The target is a TIGR02444 family protein from Legionella.

Target sequence: MINELTNPFWDYSLTLYAHEEVRQLCLDLQDSYNANVNIVLWCCWYAAEKGLVSQELLQQILMHNTPWHQHVTCQLRHARQWLKKNQSNELVEPYGQQILQLEITSEAFQQKQLYELSLAQKKTNHNHNKVEAARVNLECYFATLATKVSKHHWHLTTTILLSKME

Starting nanobody, numbered sequentially along the chain: QVQLVESGGALVQPGGSLRLSCAASGFTISSATVRWYRQAPGKEREWVAGMNNINNIISYEDSVKGRFTISRDDARNTVYLQMNSLKPEDTAVYYCNVYYRGEYWGQGTQVTVSS

Predicted starting complex, target first:
């Protein structure tokens, strides 16, 4: 099932998420700023593959992605987290694992949508430093968040996430 | 053309209340992220509160939680900051900041809390 959703952006995300420090940074951004990790990783992937995200594309991404993220992915995550905290035992653990698989599939749906919207865009990263382009893309995304991303988390984003794009 | 006009800043006594307004033109507020910042004399501009109108997430800086409330009126294309239980340390110029296909700032409105 998830194999039918895979794409180059999904594969890119898996390579970054193989690093524990990247996973922890993304969790911190999610918890502190309500950031969507799929869009964070997409900003990096898009920088490498296409270049800078236009303001119009960013707006389309947010409008298309928000309902699915809020009503599917976040709800599955909350259910899984509650079970882990309150009902962790041998009878419930396999159920929690099934919910985790649905949550991961729901993220794959988000990433497929982001990938497909990106296909229509012209490549603009001729001779660009892809790390610098990713920083600019993330600046644009973080500017849409209700909470201001702190200097500390920008330092971590640079040293942990952007450093892996080499 | 995007324009932001803040209003409502005044001199008030400690414990008082004010409502700041940020009237927007040139775009629809319901698709934007709106933030309030403040800058006290001799300090850096700091984030106070924010509202992402696409996902309806609202957030506050810790020192204002429970005292300040951000809200919007889509018919007037305006965002508000209700400030209750004001303290001398809330004295600052308050700025409206909007992200909608770019970042925009208002000119600021002065809030002074003193006895």
């Amino acid at each position: 099932m998830i194999n039918e959703l895979t794409n180059p952006f999904w594969d890119y995300s898996l390579t970054l998420y193989a690093h524990e420090e990247v996973r922890q940074l993304c969790l911190d951004l999610q918890d502190s700023y309500n950031a969507n990790v799929n869009i964070v990783l997409w900003c990096c992937w898009y920088a490498a593959e296409k270049g800078l995200v236009s303001q119009e594309l960013l707006q389309q991404i947010l409008m298309h992605n928000t309902p699915w993220h809020q009503h599917v992915t976040c709800q599955l995550r909350h259910a899984r987290q509650w079970l882990k905290k309150n009902q962790s035992n041998e009878l419930v653990e396999p159920y929690g694992q099934q919910i985790l698989q649905l949550e991961i599939t729901s993220e794959a749906f988000q990433q497929k949508q982001l990938y497909e919207l990106s296909l229509a865009q012209k490549k603009t990263n001729h001779n660009h430093n892809k790390v610098e382009a990713a920083r600019v893309n993330l600046e644009c995304y973080f500017a849409t968040l209700a909470t201001k991303v702190s200097k500390h988390h920008w330092h971590l984003t640079t040293t942990i996430l952007l450093s892996k794009m080499e | 053309q995007v324009q932001l006009v803040e209003s409502g800043g005044a001199l008030v006594q400690p414990g008082g209340s004010l409502r700041l307004s940020c009237a927007a033109s040139g775009f629809t507020i319901s698709s934007a992220t709106v933030r309030w910042y403040r800058q006290a004399p001799g300090k850096e501009r700091e984030w106070v509160a924010g509202m992402n109108n696409i996902n309806n997430i609202i957030s506050y800086e810790d020192s204002v939680k429970g005292r300040f409330t951000i809200s919007r009126d889509d018919a007037r294309n305006t965002v508000y900051l209700q400030m209750n239980s004001l303290k001398p340390e809330d004295t600052a110029v308050y700025y409206c900041n909007v992200y909608y296909r770019g970042e925009y700032w208002g000119q600021g409105t002065q809030v002074t809390v003193s006895s």

All structures here were computed, and every statement about binding comes from rating those modelled interfaces rather than from measurement.

The first step was G50Q in the binder's CDR2, where Gly50 had only grazed the target's Ala146. Predicted binding was greatly reduced, and the starting design remained the parent sequence. The variant had no reliable docked pose, possibly because there was too little room for a glutamine beside that target loop.

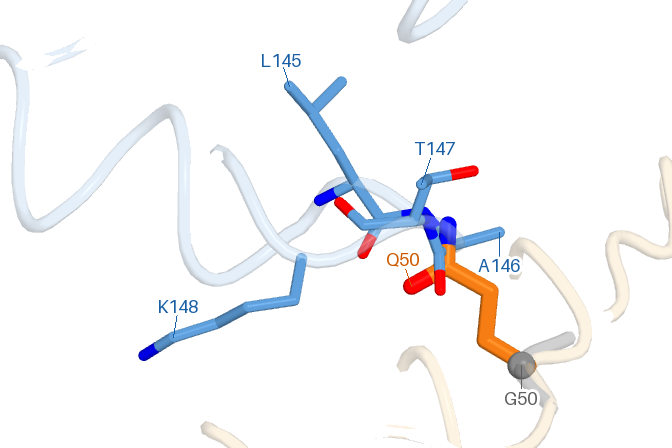
G50Q laid onto the earlier pose near target residues Leu145 to Lys148, with the old side chain gray, the new one orange and the target's residues blue. In every panel, a dashed line is a polar contact in that particular model; only those that persist from model to model count as bonds in the text.

S31T, in CDR1, replaced a serine that lightly brushed the target's Gln59. This improved predicted binding and was carried forward. Thr31 hydrogen-bonded to Gln59 through its own backbone, so the added methyl group may have helped indirectly, by settling the loop against the target helix.

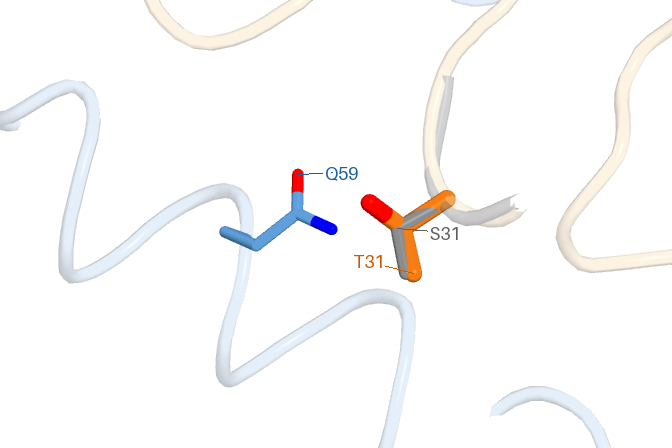
S31T beside the target's Gln59.

Next came N55F in CDR2, where the backbone of Asn55 had hydrogen-bonded to the target's Gln70. The replacement was expected to hurt badly and was dropped. No dependable pose emerged, leaving the cause uncertain, though a rigid aromatic ring may have been a poor fit beside this polar contact.

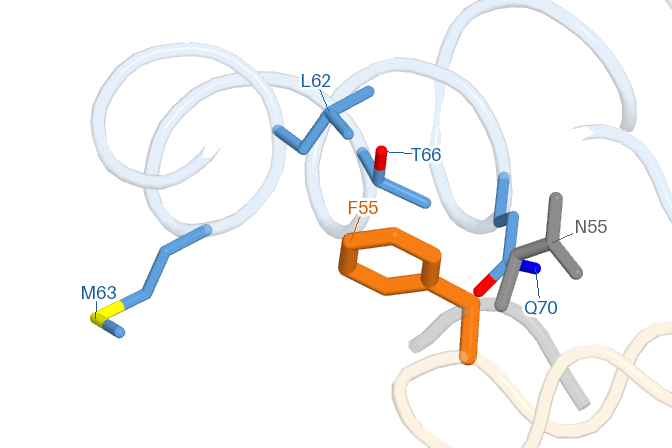
N55F with the target's Leu62, Met63, Thr66 and Gln70.

In CDR3, R101Y exchanged an arginine that had rested against the target's Gln55. Predicted binding improved, and Tyr101 joined Thr31 in the parent sequence. The tyrosine lay against target residues Gln55, Glu56 and Gln59, suggesting that a flat ring covered this helix face better than a flexible, charged chain. Elsewhere, the binder's Arg35 gained contact with the target's Lys148 and lost a hydrogen bond to the Ala143 backbone.

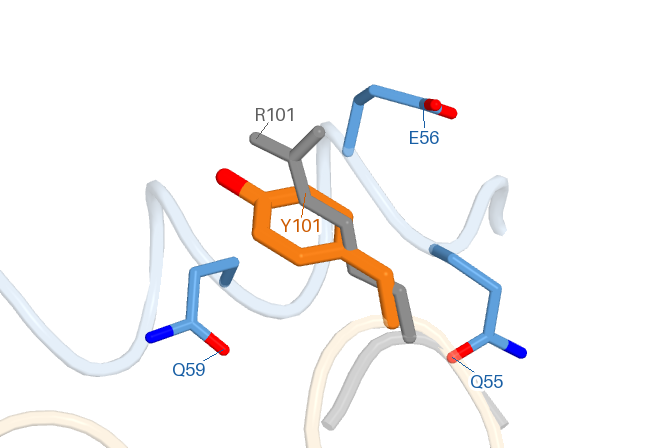
R101Y with the target's Gln55, Glu56 and Gln59.

Y99F removed the hydroxyl from CDR3's Tyr99, which had hydrogen-bonded to the target's Gln55 and packed against Leu58, Ala143 and Thr144. With predicted binding reduced, the tyrosine stayed. Phe99 still touched all four residues but could not form the hydrogen bond, which probably accounted for the difference.

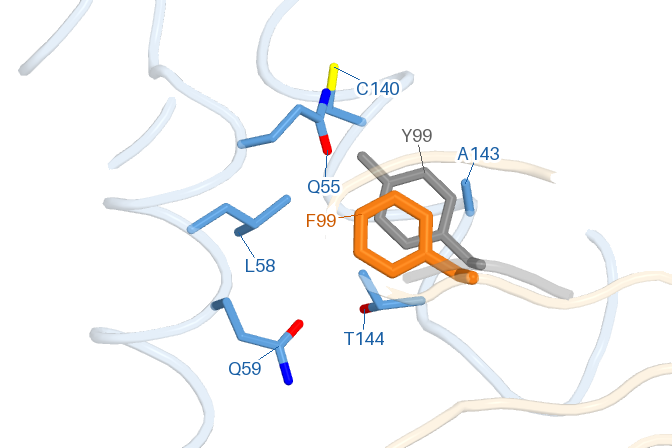
Y99F among the target's Gln55, Leu58, Gln59, Cys140, Ala143 and Thr144.

Ile54 in CDR2 had sat against the target's Leu62, Met63 and Thr66, and the next step was I54S. Predicted binding fell sharply, so it was not kept. Ser54 only skimmed the target's Thr66 and Gln70. A small polar side chain apparently could not cover the hydrophobic patch formed by the leucine and methionine.

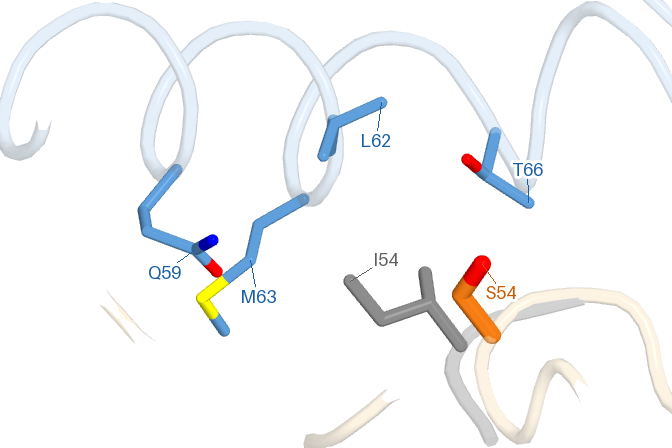
I54S with the target's Gln59, Leu62, Met63 and Thr66.

I54E put a glutamate in place of the same isoleucine, over the same three target residues. It was expected to hurt severely, and Ile54 was retained. Glu54 reached Leu62 and Thr66 and hydrogen-bonded to the latter, but contact with Met63 vanished, as did the neighbouring bond from the binder's Asn55 to the target's Gln70. One new hydrogen bond probably could not repay the cost of placing a charge on a greasy surface.

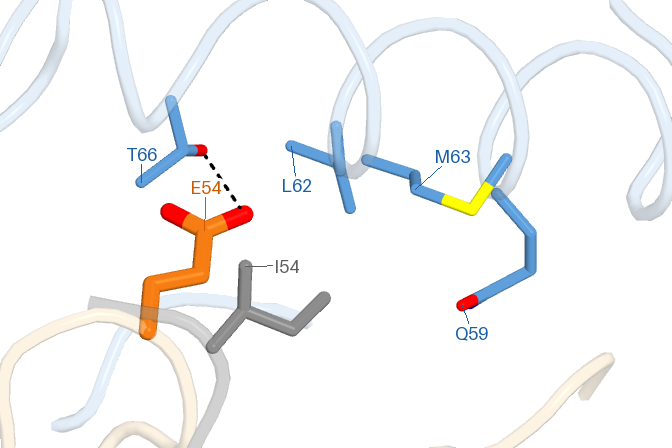
I54E with the target's Gln59, Leu62, Met63 and Thr66.

N55Q lengthened the binder's Asn55, whose backbone bonded to the target's Gln70, by one methylene. The replacement was expected to help and entered the parent sequence. The backbone bond persisted, and the binder's Asn52 gained contact with the target's Ala146. A flexible amide may have let CDR2 settle more closely where phenylalanine had not, although the glutamine made no new contact of its own to explain the gain.

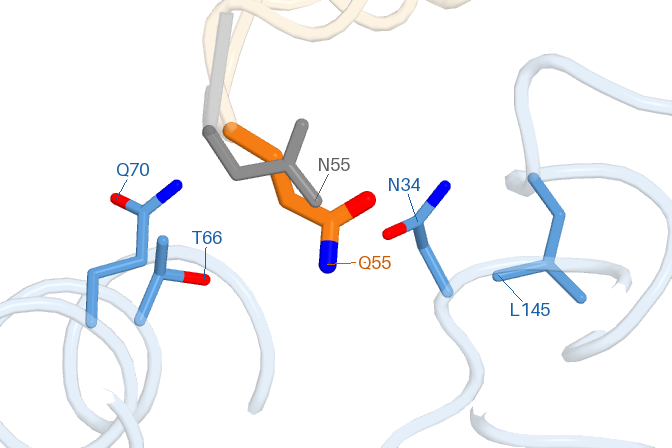
N55Q with the target's Asn34, Thr66, Gln70 and Leu145.

G50P returned to the binder's glycine at the fringe of the target's Ala146. Predicted binding was much reduced, and the glycine remained. As with glutamine, the variant could not be placed with confidence. Both results suggested a site with little room for a side chain, and proline may also have distorted the strand.

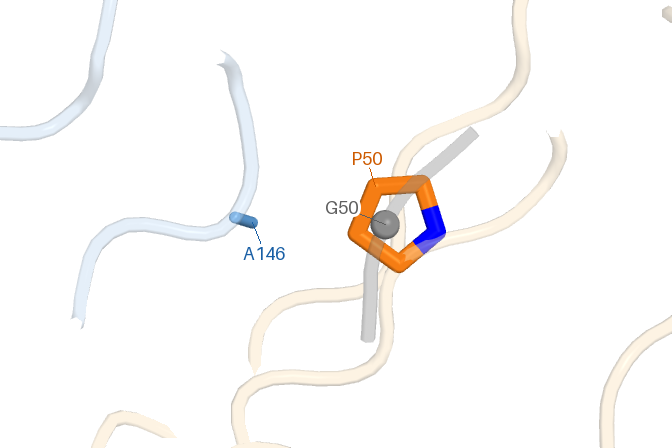
G50P beside the target's Ala146.

The next replacement was S59K, at a CDR2 serine that had hydrogen-bonded to the target's Thr147. It reduced predicted binding and was set aside. Lys59 made only glancing contact with target residues Asn34, Ala146 and Thr147, while the binder's Arg35 and Tyr37 both lost touch with the target's Lys148. The long chain seemed unable to reproduce the serine's short-range bond.

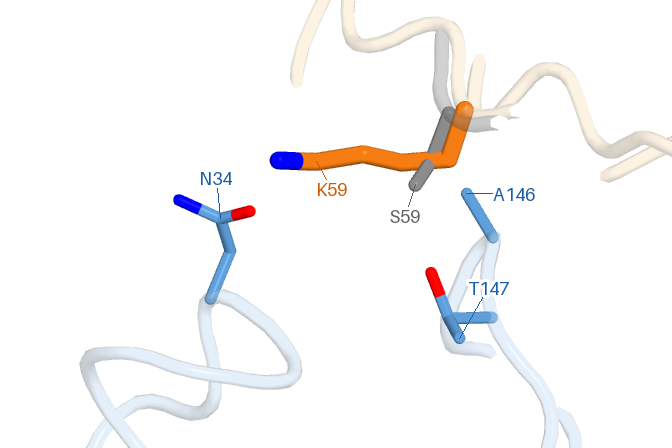
S59K with the target's Asn34, Ala146 and Thr147.

Y99H swapped the binder's Tyr99, bonded to the target's Gln55 and nestled against Leu58, Ala143 and Thr144, for a smaller ring. A large drop in predicted binding left the parent sequence as it was. His99 kept the hydrogen bond but no longer reached Leu58, and the binder's Arg35 lay close to the like charge of the target's Lys148. Taken with Y99F, this suggested that the site needed both tyrosine's hydrophobic reach and its polar tip.

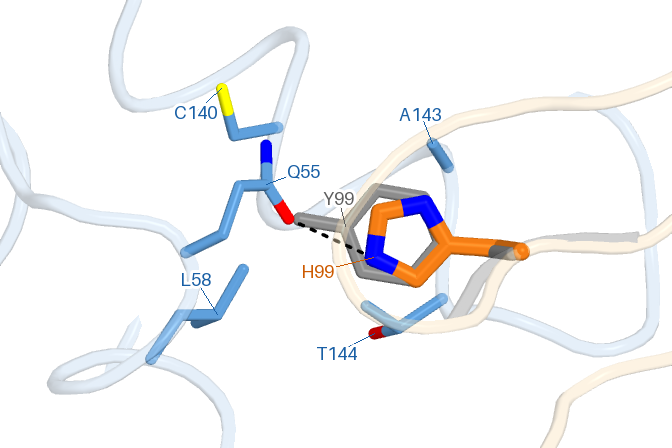
Y99H among the target's Gln55, Leu58, Cys140, Ala143 and Thr144.

With I54T, another branched residue replaced the isoleucine covering the target's Leu62, Met63 and Thr66. Predicted binding was strongly reduced, and the change was discarded. Thr54 just brushed Thr66, and the binder's Thr31 lost a contact it had by then made with Met63. Branching alone seemed insufficient, since threonine, like serine and glutamate, offered less nonpolar surface than isoleucine.

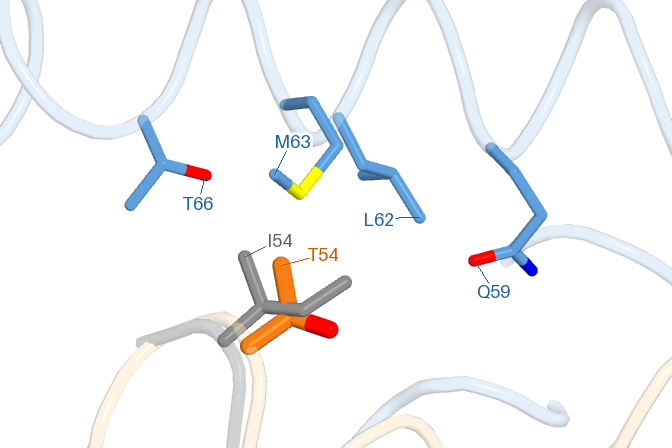
I54T with the target's Gln59, Leu62, Met63 and Thr66.

Y101T took away the CDR3 ring lying across the target's Gln55, Glu56 and Gln59. This was expected to hurt considerably, so Tyr101 stayed. Thr101 retained only a faint contact with Gln55 and was presumably too short to span that stretch of helix.

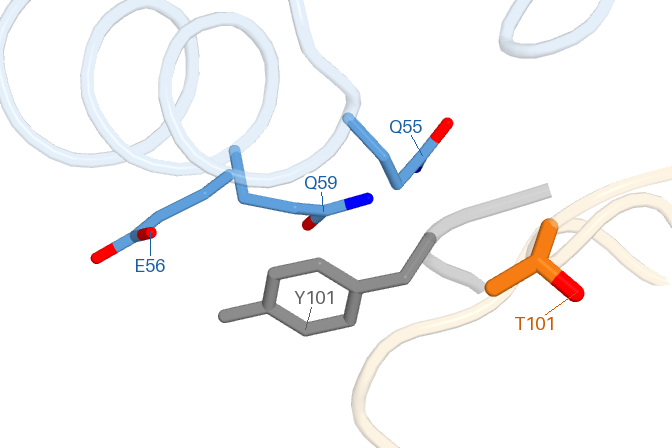
Y101T with the target's Gln55, Glu56 and Gln59.

Next door, G102L added a side chain to a glycine whose backbone had hydrogen-bonded to the target's Gln55. Predicted binding dropped steeply, and the parent sequence kept its glycine. Leu102 made no lasting contact with the target, and the binder's Arg35 lost its bond to the target's Phe142 backbone. The CDR3 turn may have depended on a backbone shape that glycine adopts more easily.

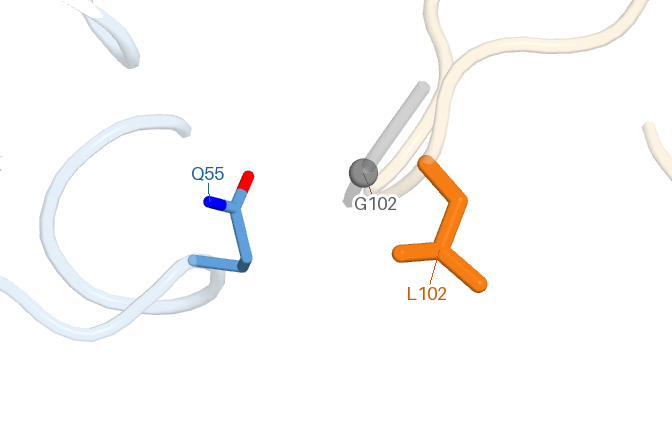
G102L beside the target's Gln55.

S59F placed an aromatic ring where the binder's Ser59 had bonded to the target's Thr147. Predicted binding was heavily reduced, and the serine was retained. Phe59 packed against target residues Asn34, Ala146 and Thr147, but the hydrogen bond was gone and the binder's Arg35 shifted its backbone bonding from Phe142 to Ala143. As with lysine, a larger residue apparently could not substitute for a well-placed hydroxyl.

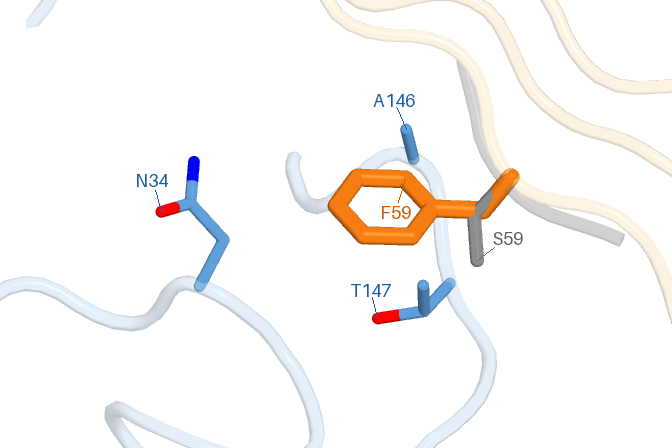
S59F with the target's Asn34, Ala146 and Thr147.

Y101W enlarged the binder's ring resting on the target's Gln55, Glu56 and Gln59. The replacement was expected to hurt greatly and was not adopted. Trp101 touched the same three residues, so its own contacts did not explain the result. The extra bulk may have shifted the binder, since Thr31 lost contact with the target's Met63, and Arg35 lost its bond to Thr147 and its contact with Lys148.

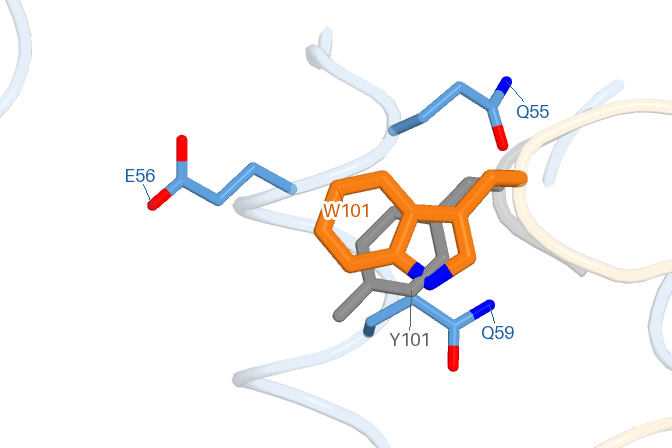
Y101W with the target's Gln55, Glu56 and Gln59.

The best design overall combined S31T, N55Q and R101Y. Its predicted binding was greatly improved over the start, and its interface was modelled with confidence.

Final sequence: QVQLVESGGALVQPGGSLRLSCAASGFTISTATVRWYRQAPGKEREWVAGMNNIQNIISYEDSVKGRFTISRDDARNTVYLQMNSLKPEDTAVYYCNVYYYGEYWGQGTQVTVSS

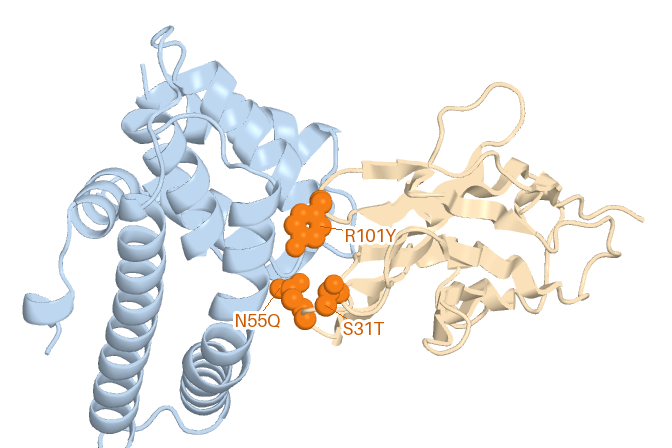
The whole final complex, with the target pale blue, the binder pale orange and the side chains that differ from the start as orange spheres.

Along the target helix from Gln55 to Gln70, the predictions favored hydrophobic isoleucine at binder position 54, tyrosine at 99 for both packing and hydrogen bonding, and tyrosine at 101 over arginine, threonine or tryptophan. Threonine at 31 and glutamine at 55 were preferred at the flanks.

Around target residues Phe142 to Lys148, the models relied on backbone hydrogen bonds from the binder's Thr33, Arg35, Trp47 and Asn52, and nearby the binder's Glu44 formed a salt bridge with the target's Lys151, although none of these positions was varied. A small hydroxyl-bearing residue was favored at binder position 59, and glycine at 50 and 102. The predictions argued against polar or charged residues at 54, phenylalanine at 55, and added bulk at 50, 59 or 102.